The target was a surface antigen from Intrasporangiaceae.

Target sequence: MCRGLGLGSSASAVCSAVRSLFGPLSIGGYRAGDSGDHGAGKAADIMVDNFAEGDAIAAFVMAHAGELNVKYVIWKQRIWHPGGGWKAMADRGSPTQNHYDHVHVSVN

Starting antibody Fv, with heavy (H:) and light (L:) chains each numbered sequentially: VH: EVQLVQSGAEVKKPGESLKISCKGSGYSFTYYFIGWVRQMPGKGLEWMGIIFPGSSRIRYSPSFQGQVTISADKSISTAYLQWSSLKASDTAMYYCARLEVSPESAGAFDYWGQGTLVTVSS VL: QSVLTQPPSVSGAPGQRVTISCTGSSSINIGYIYVHWYQQLPGTAPKLLIYGNNKRPSGVPDRFSGSKSGTSASLAITGLQSEDEADYYCQSFPFSDSPFVFGGGTKLTVL

All structures and binding effects described here were computed, not measured.

## Design 1

The starting Fv, the first parent, received H:S55R and L:S96Q. H:Ser55 had hydrogen-bonded to target Glu53, while L:Ser96 had grazed Met1 and Ser20 (target residues carry no prefix). The prediction was that, should both be adopted, the target would be held far more weakly.

The variant could not be placed reliably, so its contacts were unknown. Arginine may have been too long for the serine's space, despite the acid nearby.

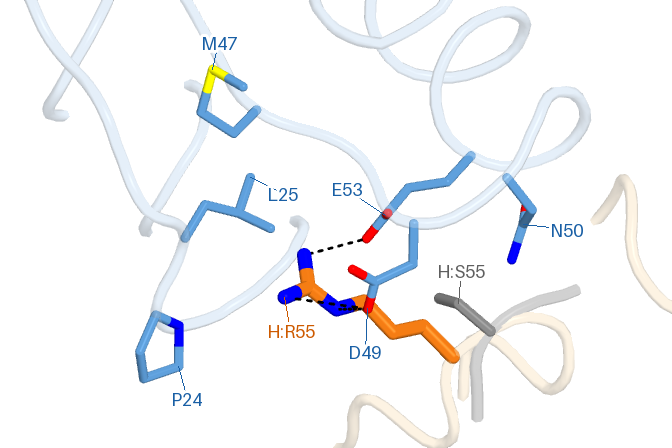
H:S55R, with the old side chain gray, the new one orange, and target residues including Asp49, Asn50 and Glu53 blue. In every panel, a dashed line is a polar contact in that particular model; only those that persist from model to model count as bonds in the text.

## Design 2

H:G107S added a side chain to CDR-H3, where glycine had made no lasting target contact. Once it was made, the predicted interaction was greatly strengthened, and this design became the parent.

H:Ser107 hydrogen-bonded to His64, and H:Pro103 gained contact with Met62. The bond may have helped, but simply replacing flexible glycine with a small side chain could have steadied the loop.

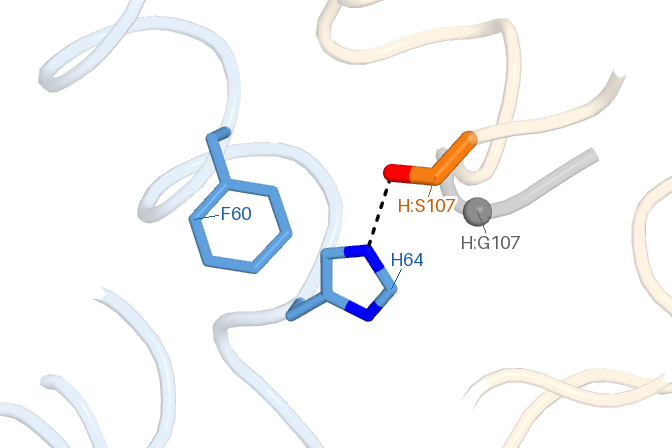
H:G107S beside target Phe60 and His64.

## Design 3

H:S102T and L:I33L altered residues that had only brushed the target, the serine at Ala59 and Ala63 and the isoleucine at Glu67. This binder was expected to bind about as avidly as the parent, which was kept.

Both replacements made the same faint contacts, suggesting that these peripheral positions tolerated conservative changes.

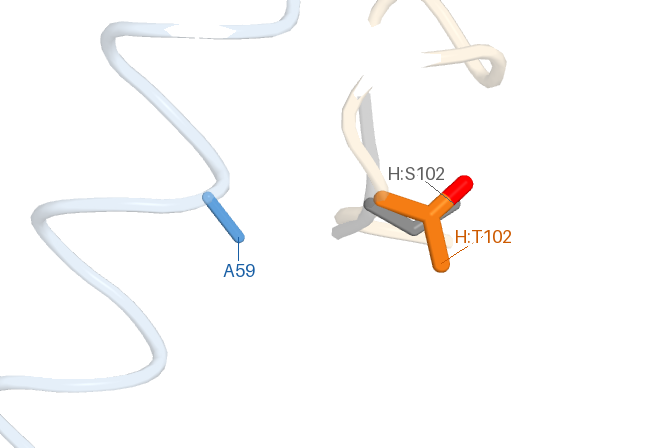
H:S102T beside target Ala59.

## Design 4

H:R57W, H:S107Q and L:I33R came together. H:Arg57 had lain against Phe22 and Leu25, hydrogen-bonded to the Pro24 backbone and formed salt bridges with Asp49 and Glu53. H:Ser107 had bonded to His64, and L:Ile33 had grazed Glu67. The modelled complex was far less tight than the parent's.

Glutamine still bonded to His64 and L:Arg33 paired with Glu67, but tryptophan, resting on Phe22, Gly23 and Pro24, could form no salt bridges. That loss plausibly outweighed the gains, although no mutation was tested alone.

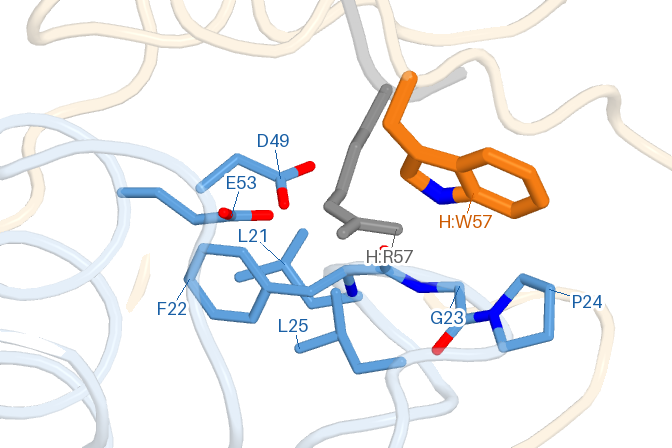
H:R57W among target Phe22, Pro24, Asp49 and Glu53.

## Design 5

H:F33N replaced a CDR-H1 ring that had rested on Leu21 and Phe22. With it, the binder appeared in the prediction to bind less tightly than the parent.

Asparagine kept only Leu21, while H:Phe52 and H:Arg59 picked up Phe22. A small polar amide probably covered this hydrophobic patch poorly.

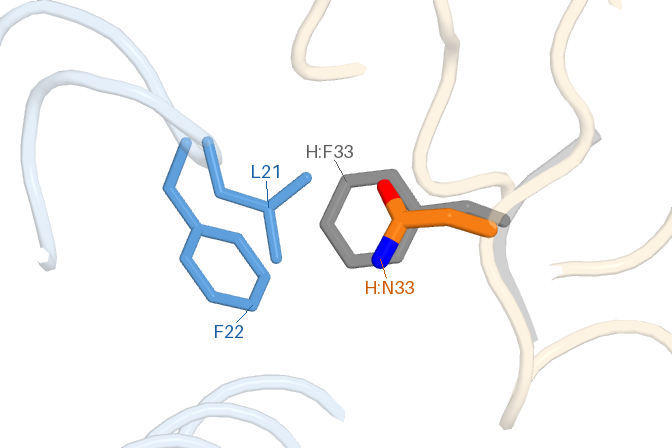
H:F33N against target Leu21 and Phe22.

## Design 6

This design combined H:T30L, H:F33I and L:P99W. H:Thr30 had skimmed Ala52, H:Phe33 had covered Leu21 and Phe22, and L:Pro99 had met Ser20. Under these mutations, computed binding was far worse.

Isoleucine and tryptophan kept their predecessors' partners, but H:Leu30 made no stable contact and H:Arg57 lost its bond to Pro24. These modest changes did not explain so large a drop.

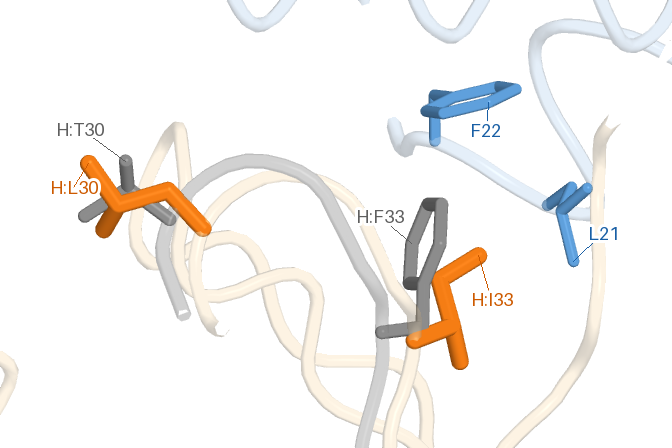
H:F33I and H:T30L with target Leu21 and Phe22.

## Design 7

H:Y31S, L:Y34F and L:F93L changed three aromatic residues. H:Tyr31 had touched Ala52 and Asp55; L:Tyr34, His64 and Glu67; and L:Phe93, Leu21, Phe60 and His64. Should all three be adopted, the calculation indicated, the target would be held more tightly. They were carried forward as the new parent.

L:Phe34 kept the tyrosine's partners, H:Ser31 had none, and L:Leu93 only grazed Leu21, while L:Phe95 gained contact with Phe60. With so much contact lost, the improvement had no clear explanation and could not be credited to one mutation.

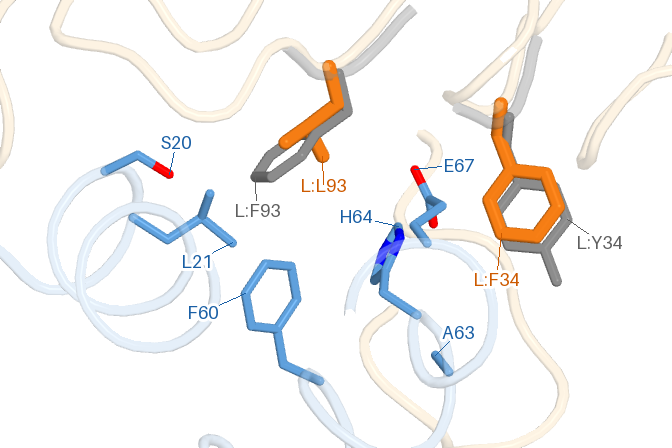
L:Y34F and L:F93L near target Leu21, Phe60, His64 and Glu67.

## Design 8

H:S107A removed the hydroxyl that had bonded to His64, and L:L93F restored a ring where leucine had brushed Leu21. Once both were made, the predicted interaction was preserved at about the parent's level, and neither was retained.

L:Phe93 lay against Ser20, Leu21 and Phe60, while H:Ala107 lightly touched Phe60. Either the hydrogen bond was dispensable or the ring offset its loss.

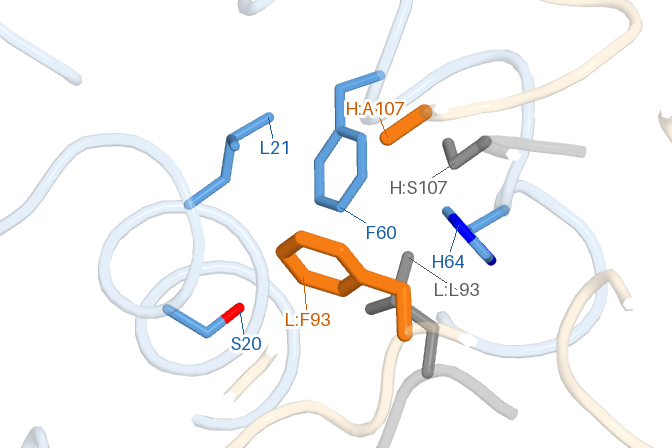
L:L93F and H:S107A with target Ser20, Leu21, Phe60 and His64.

## Design 9

H:F52Y and H:R59K were conservative CDR-H2 mutations. H:Phe52 had contacted Ala52, Glu53 and Ala56. H:Arg59 had hydrogen-bonded to the backbone of Arg19 and Ser20 and leaned on Ser20, Leu21 and Gly23. This binder was expected to bind less avidly than the parent.

Tyrosine bonded to the Ala52 backbone, but lysine merely touched Ser20, and H:Gly54 lost its bond to Asn50. Lysine probably could not reproduce arginine's spread of hydrogen-bond donors, though the tyrosine may also have shifted the loop.

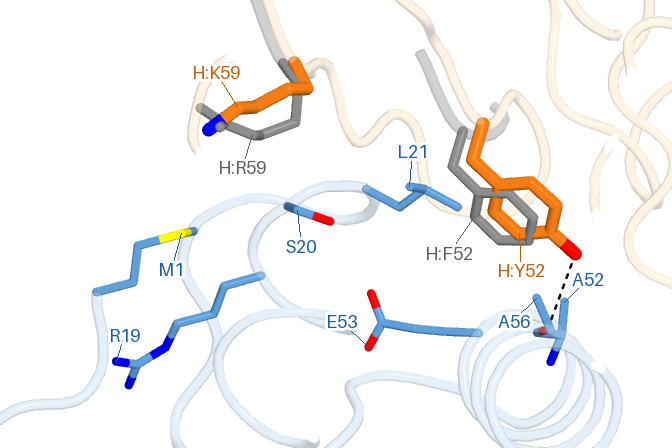
H:R59K and H:F52Y with target Arg19, Ser20, Ala52 and Ala56.

## Design 10

H:R57W was combined with L:I33H and L:F34R. H:Arg57 had paired with Asp49 and Glu53, L:Ile33 had skimmed Glu67, and L:Phe34 had lain against His64 and Glu67. The variant's complex was predicted to be far less tight than the parent's.

The antibody sat differently, with H:Trp57 on Phe22, Ala52, Glu53 and Ala56, L:His33 grazing Met1, and L:Arg34 without a steady partner. Losing anchors on both chains may have let it slip.

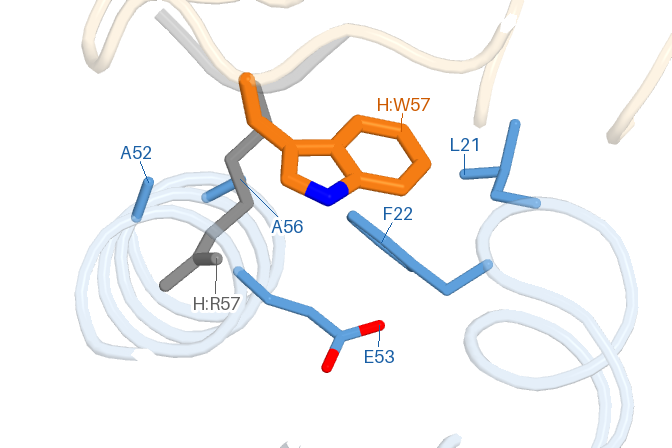
H:R57W near target Phe22, Glu53 and Ala56, with the parent laid onto the new pose.

## Design 11

H:F33L and L:F95R replaced two rings. H:Phe33 had covered Leu21 and Phe22, and L:Phe95 had nestled among Ala17, Phe60, His64, Glu67 and Leu68. With both mutations, the modelled binder appeared to bind far less tightly.

Leucine kept only Phe22, and arginine left the ring's site, just reaching Ser9 and Ser16. That largely hydrophobic site probably disfavored a buried charge, and a new salt bridge from L:Lys68 to Glu67 evidently did not compensate.

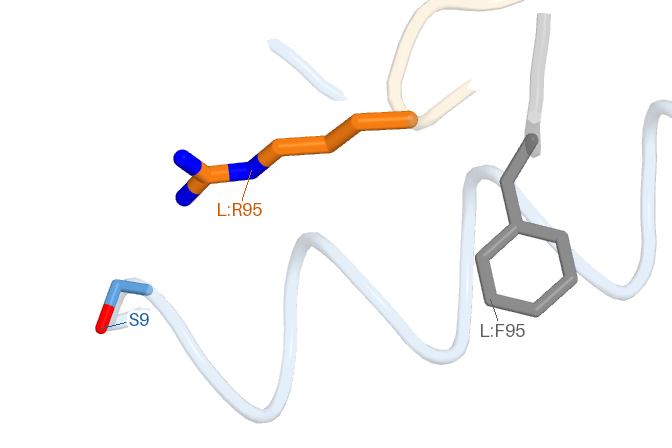
L:F95R near target Ser9, with the parent laid onto the new pose.

## Design 12

Next came H:F52D, H:R57H and L:S96V. H:Phe52 had rested on Ala52, Glu53 and Ala56, H:Arg57 had bridged to Asp49 and Glu53, and L:Ser96 had brushed Met1 and Ser20. Under this combination, predicted binding was far worse.

No dependable bound structure emerged. Adding an acid while removing arginine beside the target's acidic residues may have turned attraction into repulsion.

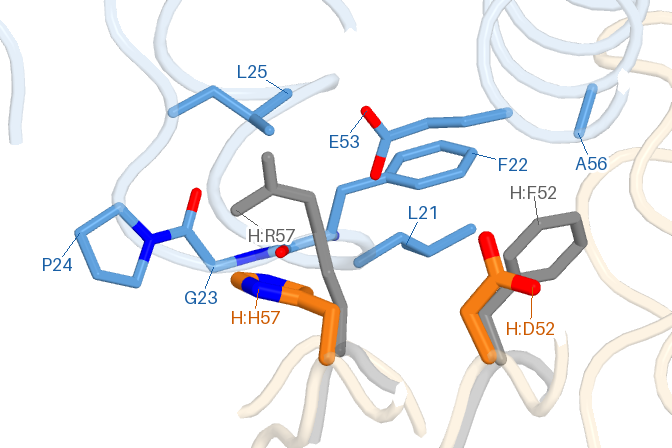
H:R57H and H:F52D near target Phe22, Glu53 and Ala56, with the variant laid onto the parent's pose.

## Design 13

H:F33L and H:R57V shortened the ring on Leu21 and Phe22 and the arginine reaching Phe22, Leu25, Asp49 and Glu53. Were both adopted, the target would be held more weakly, according to the prediction.

Leucine kept both partners, whereas valine touched only Phe22, and H:Ser55 lost its bond to Glu53. The missing polar contacts were a likely cause, although leucine may also have filled the ring's space less well.

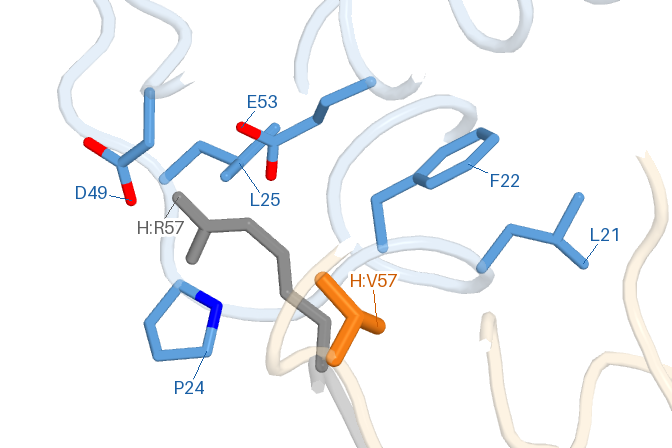
H:R57V among target Phe22, Leu25, Asp49 and Glu53.

## Design 14

H:S107A was paired with L:P94I. The serine had bonded to His64, and the proline had lacked any stable target contact. Once both were made, the computed interaction was strengthened, and this design became the parent.

H:Ala107 had no steady partner and L:Ile94 only grazed Ser20, but H:Ala106 now met Phe60, L:Ile33 met His64 and L:Phe34 met Ala63. The benefit was probably indirect, through resettled loops. Together with design 8, this suggested that a small side chain at H:107 mattered more than its hydrogen bond.

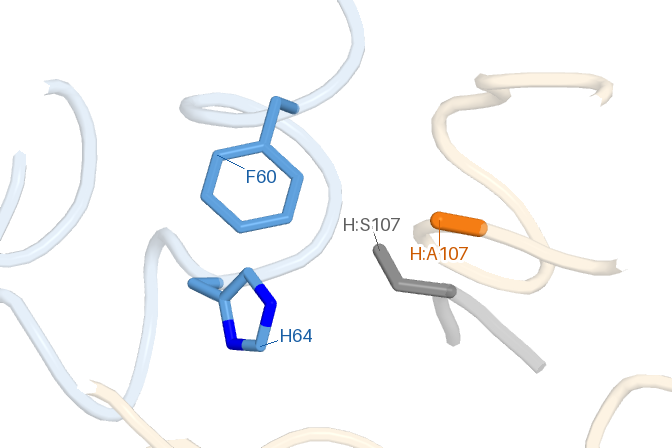
H:S107A beside target Phe60 and His64.

## Design 15

H:I50L changed a residue lightly touching Leu21, and H:S102T one skimming Ala59 and Ala63. This binder was expected to bind about as avidly as the parent, which stayed in place.

Both contacts remained marginal, which probably explained the tolerance, and L:Phe95 gained Leu68 without evident benefit.

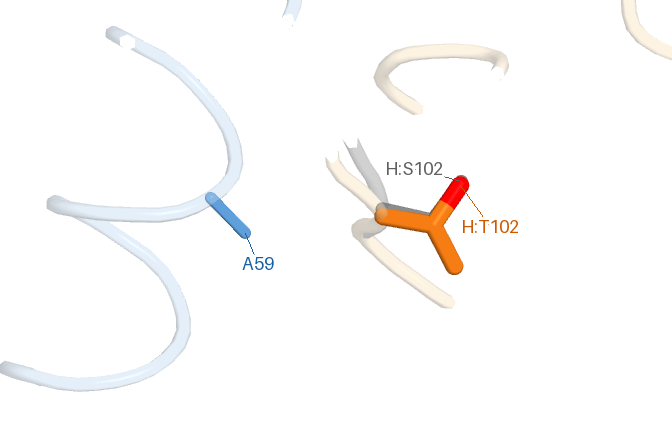
H:S102T next to target Ala59.

## Design 16

H:V101W enlarged a CDR-H3 residue that had fitted against Ala56, Ala59 and Phe60. The modelled complex was far less tight than the parent's.

Tryptophan kept only Ala56, while H:Pro103 lost Ala59, H:Ala106 lost Phe60 and L:Phe34 lost Ala63. The bulky ring probably pushed the loop off the target helix.

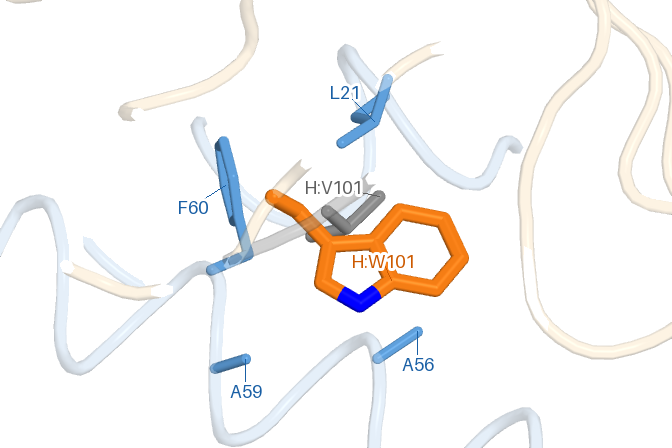
H:V101W with target Leu21, Ala56, Ala59 and Phe60.

## What the predictions favored

Design 14 was the best overall, with predicted binding far better than the start's. It carried H:Y31S, H:G107A, L:Y34F, L:F93L and L:P94I.

Final sequence: VH: EVQLVQSGAEVKKPGESLKISCKGSGYSFTSYFIGWVRQMPGKGLEWMGIIFPGSSRIRYSPSFQGQVTISADKSISTAYLQWSSLKASDTAMYYCARLEVSPESAAAFDYWGQGTLVTVSS VL: QSVLTQPPSVSGAPGQRVTISCTGSSSINIGYIFVHWYQQLPGTAPKLLIYGNNKRPSGVPDRFSGSKSGTSASLAITGLQSEDEADYYCQSLIFSDSPFVFGGGTKLTVL

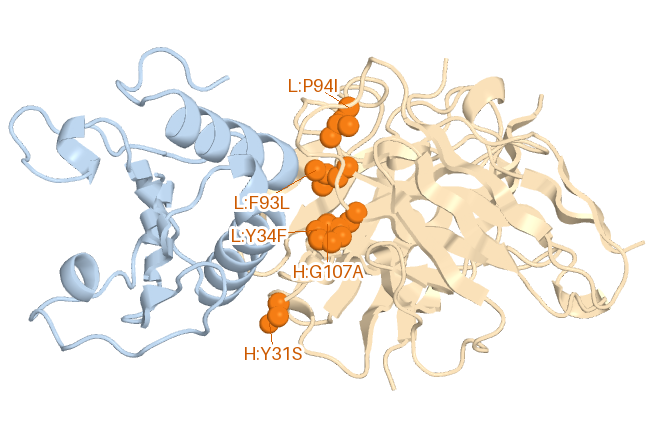
The final complex, with the target pale blue, the binder pale orange and side chains that differ from the start as orange spheres.

The predictions favored hydrophobic cover for the target's nonpolar surface: aromatic H:Phe33 over Leu21 and Phe22, L:Phe95 against Ala17, Phe60 and His64, and compact H:Val101 against Ala56, Ala59 and Phe60. Around Glu53 they favored H:Phe52 for packing, H:Ser55 for a hydrogen bond and H:Arg57 for a salt bridge, with H:Arg59 bonding to the Ser20 backbone. Serine or alanine was preferred at H:107, while H:50 and H:102 tolerated conservative changes.

The clearest things to avoid, each shown by a single-residue comparison, were asparagine at H:33, tryptophan at H:101 and glycine at H:107. Every design that replaced H:Phe52, H:Ser55, H:Arg57, H:Arg59 or L:Phe95 was also predicted to bind more weakly, although those mutations always came with others.